Editing a minibinder against a nuclear transport factor 2 family protein

Our target is a nuclear transport factor 2 family protein from Pseudomonas thermotolerans, possibly one domain of it: MSPMQLISETLKRLGRLHALALEEFGAAFAADYRQCVDGVELDRAGFLRHLEALRAATRYLEVRILAAASEGGQVFTHHLVEVEKTDGHRARVEVLARFQVADGLIRRCDELTRLLAGSAADRDLGSRC

Our starting binder has 63 residues: MSEEDKEAEEKRKRQIKAYEDVFEAVFPTKAKAILRRILEFMKDKLGNSPEFERLKRKFEALN

Modelled complex:
């Protein structure tokens, strides 16, 4: 599986967050995985806790890939994340991400995010734990 | 400078570096649409900076 295919499939699985087995999903990530969102870093366990928190706070999540590029073991995406929160309000986040892939595993993700719709309380949706 | 001002400036510098790092990683691909969007995010969230102007000039030099 190419790095591009791995990342595309990983993002599609993330769009299915509410049916996702997080322990199995986490197997796509290296044990020393680091995620950096707008300069704030999480390790692998922190990232999975973030996904648990996001699942608990939302009714659904949708991911849409707008553009992607790759070079070597790196994949770059421009994608949208849309959520409906449990209170019925919606948030939409635009993401520019760099993924680093090695040995069939995701080792690092650097995300730059922009809140397109929602409230100021939604600005940490990408890193909330 | 207060402790709060120092913390805010350190956070801003970390955020600027995050934009720089992603921009520089994307740059060899010559993906202009992604590079432009990185600059737009950077300007919108962090405003002007010497780092932003350097990246913008680098982007504009792509032909």

The site lies mostly on the target's strands, where Phe76, Leu96 and Leu112 offer hydrophobic surface among charged residues such as Glu94, Arg98, Asp110 and Arg114. A target loop adds Asp38 and Gly39. The binder meets this surface with two helices and the loop between them. All structures and binding effects here are model predictions, and experiments might show something different.

We begin in the binder's loop with Val26Ile, where the valine rests against the target's Phe76. The edit leaves us with a weaker predicted binder. Isoleucine still touches Phe76, and the binder's Thr29 reaches the target's Glu71, but the binder's Ala25 comes away from Phe76. The extra carbon may push the loop out of position. The starting design remains the running best.

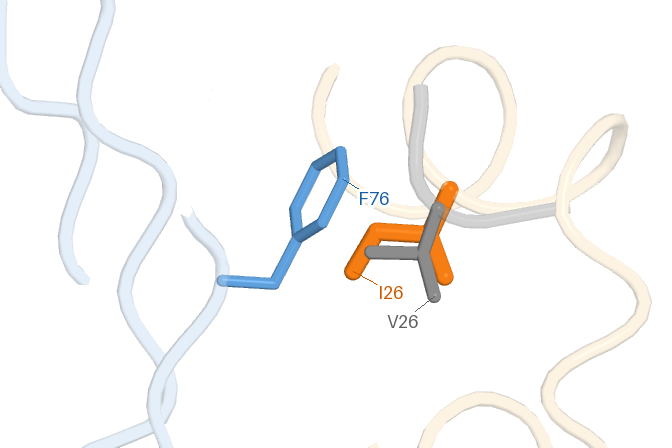
Val26Ile beside the target's Phe76, with the old side chain in gray, the new one in orange and target residues in blue. Dashes in these pictures mark polar contacts in a single prediction; the description keeps to bonds found in a majority of the models.

Next is Gln15Glu + Asp21Arg, both in the first helix. The glutamine grazes the target's Asp38, and the aspartate grazes its Arg98. The result is likely a better binder than the running best, and we keep both edits. Arg21 forms a salt bridge with the target's Asp110, despite lying near its Arg108, while Glu15 sits against the like-charged Asp38. The bridge is a plausible benefit, but the edits arrive together, so neither can claim the gain.

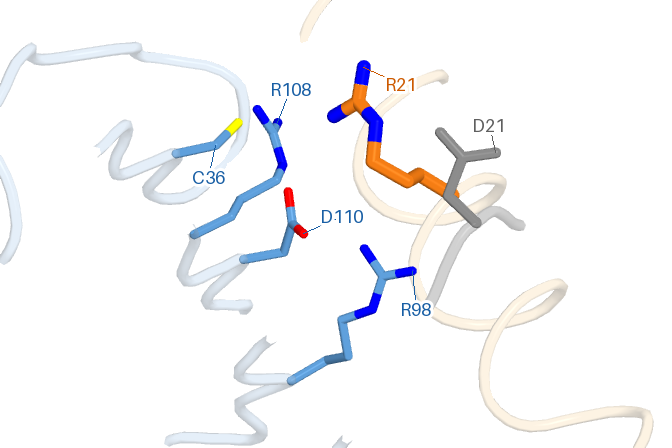
Asp21Arg with the target's Cys36, Arg98, Arg108 and Asp110.

Arg21Ala replaces the arginine that pairs with Asp110 and lies near Arg108. In this variant, the modelled bond with the target is weaker than in the running best. Alanine makes no lasting contact, which suggests that the bridge outweighs the nearby repulsion. Arg21 stays, though we still cannot say what Glu15 contributes.

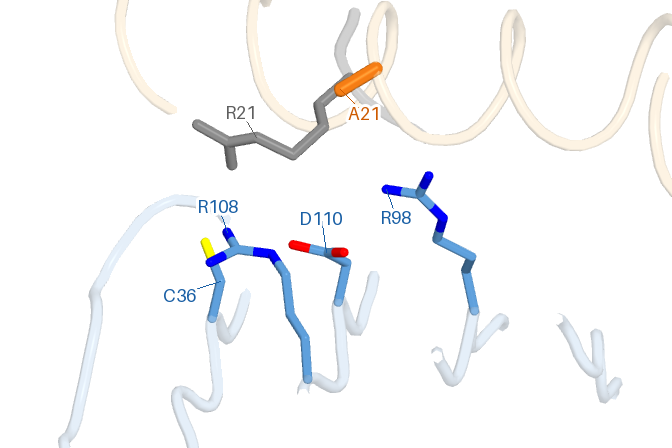
Arg21Ala with the target's Arg98, Arg108 and Asp110.

Ala18Thr changes a first-helix residue that brushes the target's Cys36, Asp38, Gly39 and Leu112. This seems to hurt predicted binding badly, and we keep the alanine. Threonine settles against Leu112, but the space is probably too tight for a branched side chain, and such branching also suits a helix less well.

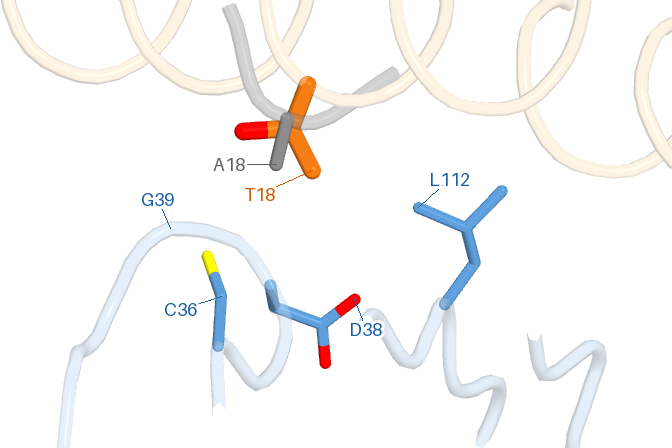
Ala18Thr with the target's Cys36, Asp38, Gly39 and Leu112.

In the second helix we have Phe41Val, where the ring spreads across the target's Glu94, Leu96, Leu112, Thr113 and Arg114. This variant's engagement with the target likely intensifies, and it becomes the running best. Valine touches only Leu96 and Arg114, but the binder's Ile34 now meets the target's Ala68 and Phe76, and its Arg37 presses against Glu94. Removing the bulky ring may let the whole helix sit closer.

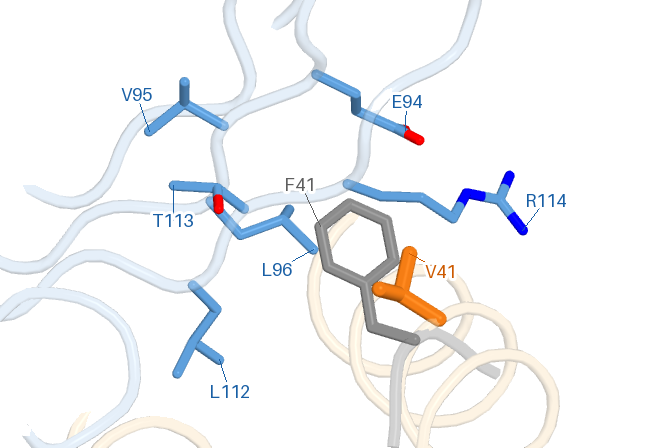
Phe41Val with the target's Glu94, Leu96, Leu112, Thr113 and Arg114.

With Val41 in place, Val26Ile comes up again, the loop valine still lying on Phe76. As a result of the edit, predicted affinity decreases, so Val26 stays. Isoleucine holds on to Phe76 and Thr29 again finds Glu71, but now the binder's Ala25 and Ile34 both leave the ring. Enlarging this residue appears to displace its neighbors in either background.

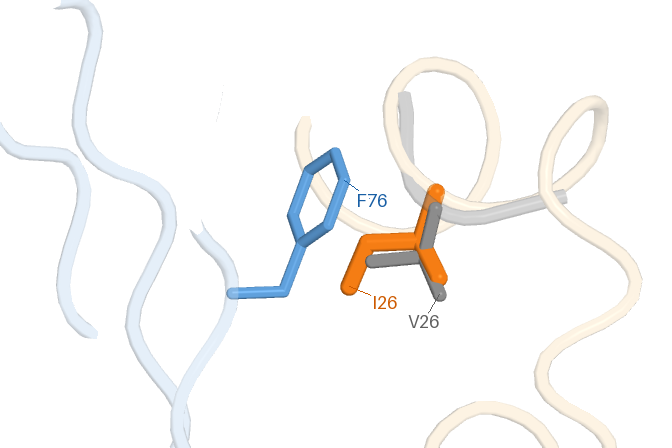
Val26Ile, in the Val41 background, beside the target's Phe76.

Ala18Val returns to the alanine that now skims the target's Asp38, Gly39 and Leu112. It leaves us with a much weaker predicted binder and is dropped. Valine contacts Cys36 and Leu112, but the binder's Arg14 loses Gly39, its Asp44 no longer lies against Arg114, and its Arg21 nears the like-charged Arg98. Since polar threonine and nonpolar valine both fare badly, size and branching are the likely problem.

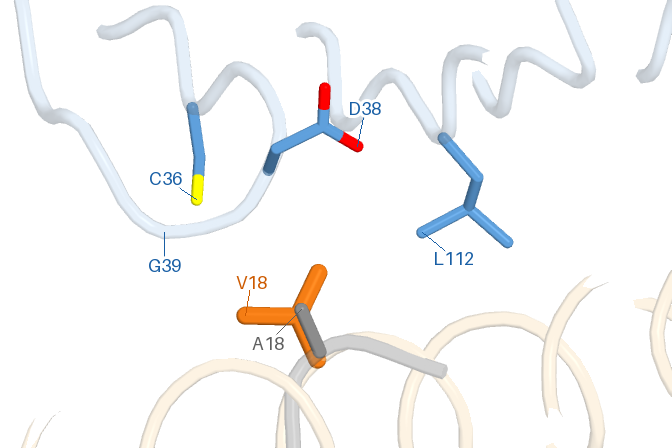
Ala18Val with the target's Cys36, Asp38, Gly39 and Leu112.

Back in the loop, Phe27Pro replaces a phenylalanine with no consistent target contact. Here we likely have a better binder than the running best, and we carry it forward. Proline lies against the target's Glu71 and Phe76, and the binder's Lys30 gains a hydrogen bond to the backbone of Ser70. Some packing is given up, including the binder's Thr29 on Phe76 and Ile34 on Ala68. Proline restricts the backbone and may hold the loop in a shape that fits.

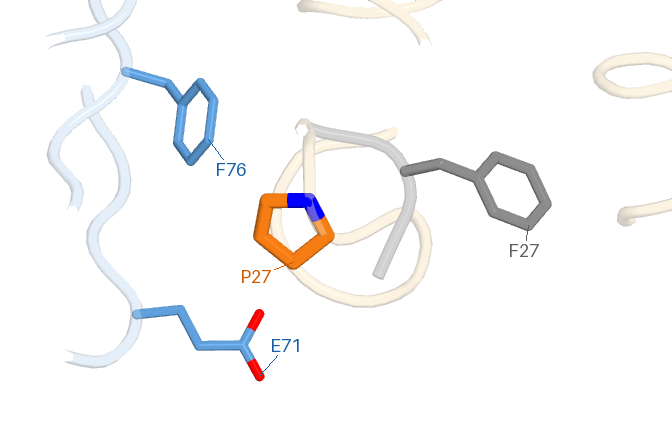
Phe27Pro with the target's Glu71 and Phe76.

Ala25Glu alters the end of the first helix, where alanine touches the target's Phe76 and Arg98. In this variant, the computed bond is about as strong as in the running best, so Ala25 stays. Glutamate keeps both contacts and adds a hydrogen bond to the target's Gln74. The cost of taking a charged group partly out of water may cancel that benefit.

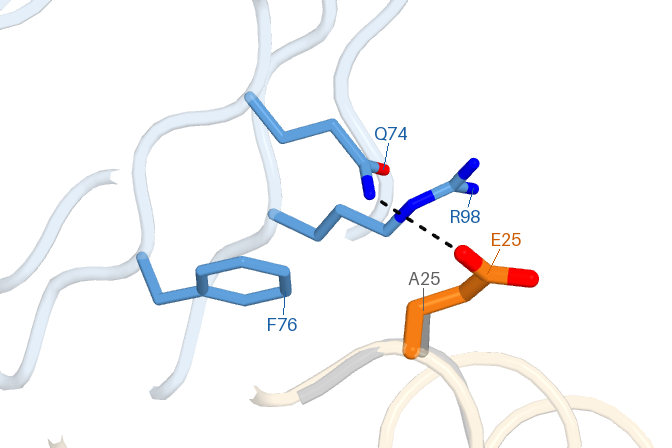
Ala25Glu with the target's Gln74, Phe76 and Arg98.

Ile34Gln swaps a second-helix residue that leans on Phe76. It seems neutral for predicted binding and is not kept. Glutamine still leans on Phe76 and also hydrogen-bonds to its backbone, perhaps trading hydrophobic burial for a polar contact of similar worth.

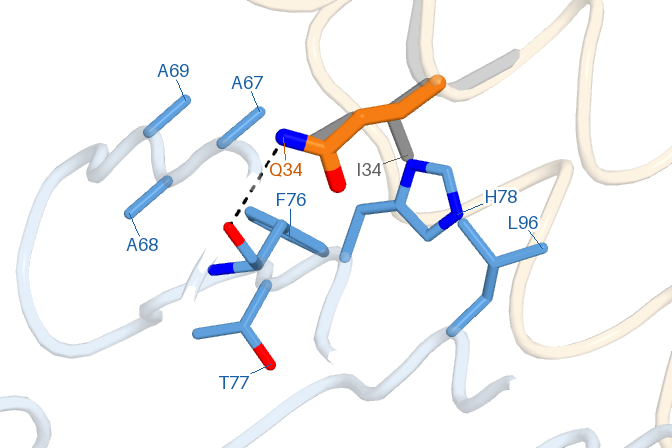
Ile34Gln with the target's Ala69, Phe76, Thr77, His78 and Leu96.

Lys30Pro changes the loop residue that hydrogen-bonds to the backbone of the target's Ser70. This variant's engagement likely fades sharply, and Lys30 remains. The hydrogen bond is gone, and proline merely brushes the target's Ala69. Proline cannot donate such a bond, and its ring may also distort this part of the loop.

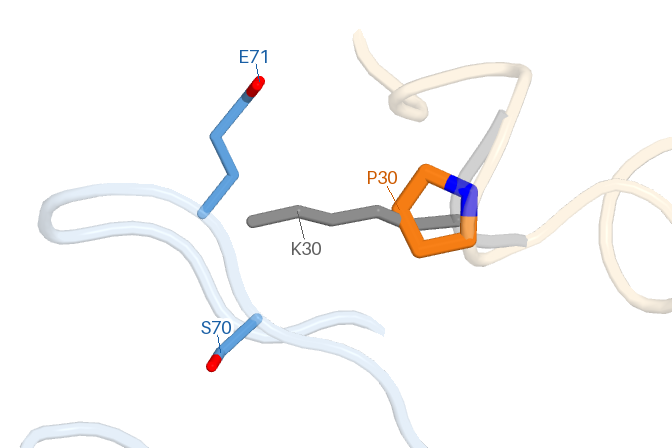
Lys30Pro with the target's Ser70 and Glu71.

Now take Tyr19Met, in the first helix, where tyrosine lies on the target's Leu112. With this edit, predicted affinity drops steeply, so we keep Tyr19. Methionine still reaches Leu112, but the binder's Val22 shifts from Leu112 to Asp110, and its Ala25 loses Phe76 and Arg98. New contacts from the binder's Ala31 and Ile34 apparently do not compensate. The rigid ring may brace the helix in a way that a flexible chain cannot.

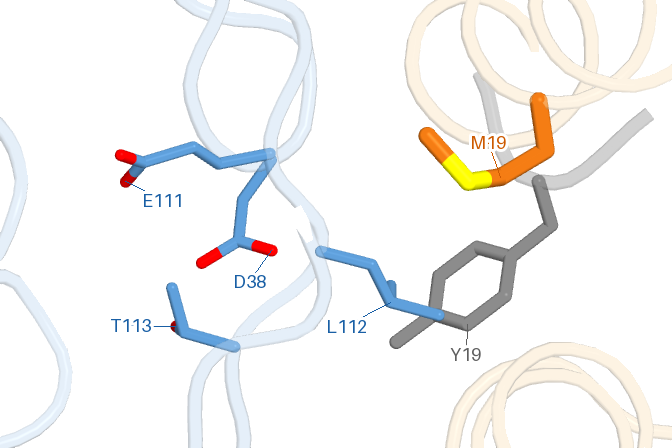
Tyr19Met with the target's Asp38, Glu111, Leu112 and Thr113.

Ile34Met revisits the isoleucine on Phe76. It leaves us with a roughly equal predicted binder, and the running best is unchanged. Methionine reaches the target's Leu96 as well as Phe76, without evident benefit. Given the glutamine result, this position appears tolerant so long as it still meets Phe76.

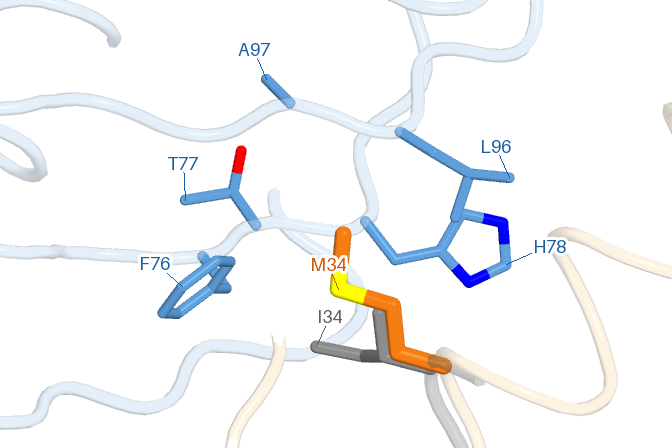
Ile34Met with the target's Phe76, Thr77, His78 and Leu96.

Ala31Asp + Val41Ser changes a loop alanine that just reaches the target's Ala69, and the valine on Leu96 and Arg114. This is likely a poorer binder than the running best, and neither edit is kept. Asp31 sits against Ala69, Ser41 only skims Glu94, Leu96 and Arg114, and the binder's Ile38 loses Leu112. Thinner hydrophobic cover could explain it, but so could the new charge in the loop.

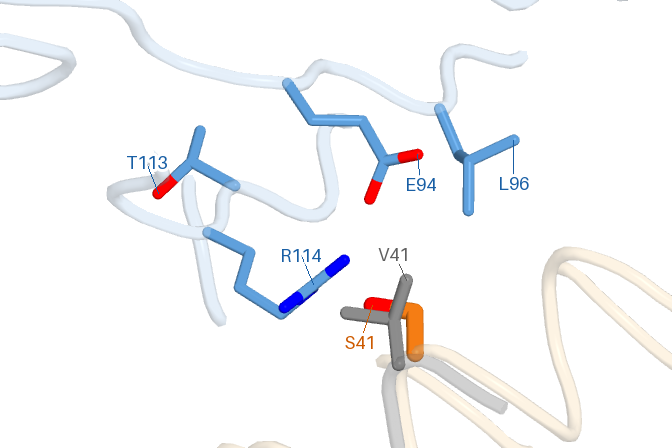
Val41Ser with the target's Glu94, Leu96, Thr113 and Arg114.

Pro27Ser + Ile38Ser replaces the proline on Glu71 and Phe76, and the second-helix isoleucine spanning the target's Leu96 and Leu112. In this variant, the modelled bond is far weaker than in the running best, so both edits are discarded. Ser27 hardly reaches Glu71, and Ser38 retains only Leu96. Despite some new contacts elsewhere, the binder's Val26 leaves Phe76 and Lys30 loses its hydrogen bond. A looser loop and poorer cover of the leucines may both matter, but we cannot separate them.

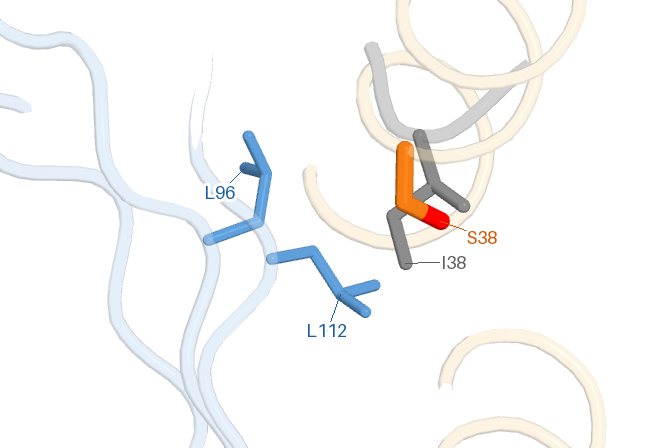
Ile38Ser with the target's Leu96 and Leu112.

Asp44Trp changes the second-helix aspartate that forms a salt bridge with the target's Arg114. It seems to make little difference to predicted binding, and Asp44 stays. Tryptophan lies against the same arginine, so aromatic packing may roughly replace the lost charge pair.

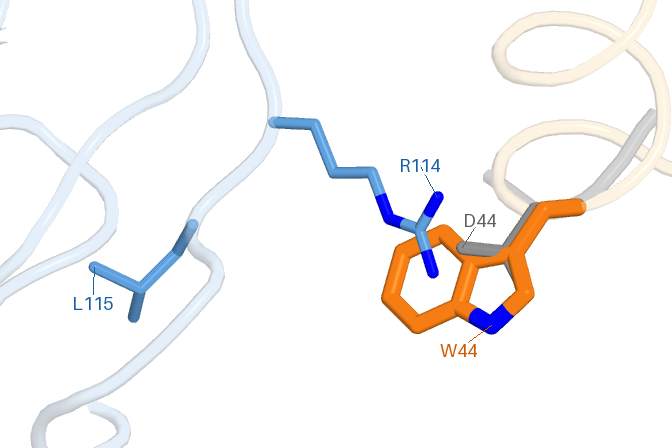
Asp44Trp with the target's Arg114 and Leu115.

The overall best design carries Gln15Glu + Asp21Arg + Phe27Pro + Phe41Val. It is predicted to bind far better than the start, with a confidently modelled interface, and its sequence is: MSEEDKEAEEKRKREIKAYERVFEAVPPTKAKAILRRILEVMKDKLGNSPEFERLKRKFEALN

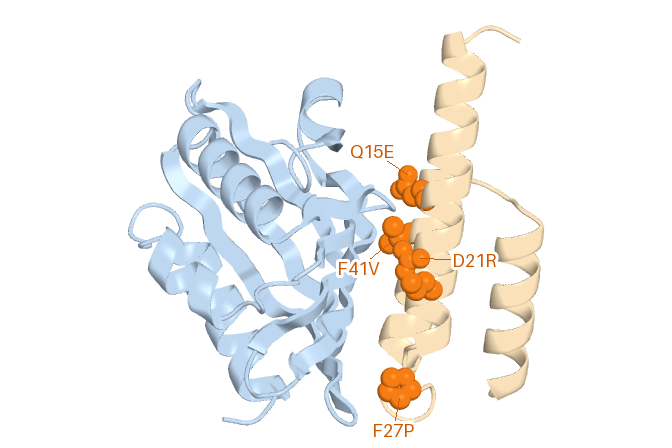
The whole final complex, with the target in pale blue, the binder in pale orange and side chains that differ from the start as orange spheres.

So what does this target want? The predictions favor well-fitted nonpolar cover of its Phe76, Leu96 and Leu112. In the binder, aromatic Tyr19 and compact Val22 lie on Leu112, Ile38 spans both leucines, and position 41 does better with valine than with phenylalanine. Around Phe76, they favor Val26 and a rigid Pro27, while positions 25 and 34 accept the alternatives tried.

Among the binder's polar residues, the predictions favor Arg21 facing the target's Asp110, and Lys30 bonding to the backbone of Ser70. Arg37 and Lys45 pair with the target's Glu94 and Asp38, though neither was varied, and position 44 can meet Arg114 with either aspartate or tryptophan.

The predictions argue against branched side chains in place of Ala18, extra bulk at 26, methionine at 19 and proline at 30. Serine at 27, 38 or 41 is also suspect, though it was only seen in paired edits. Throughout, an added contact appears to be worth little if it pushes neighboring residues off the target.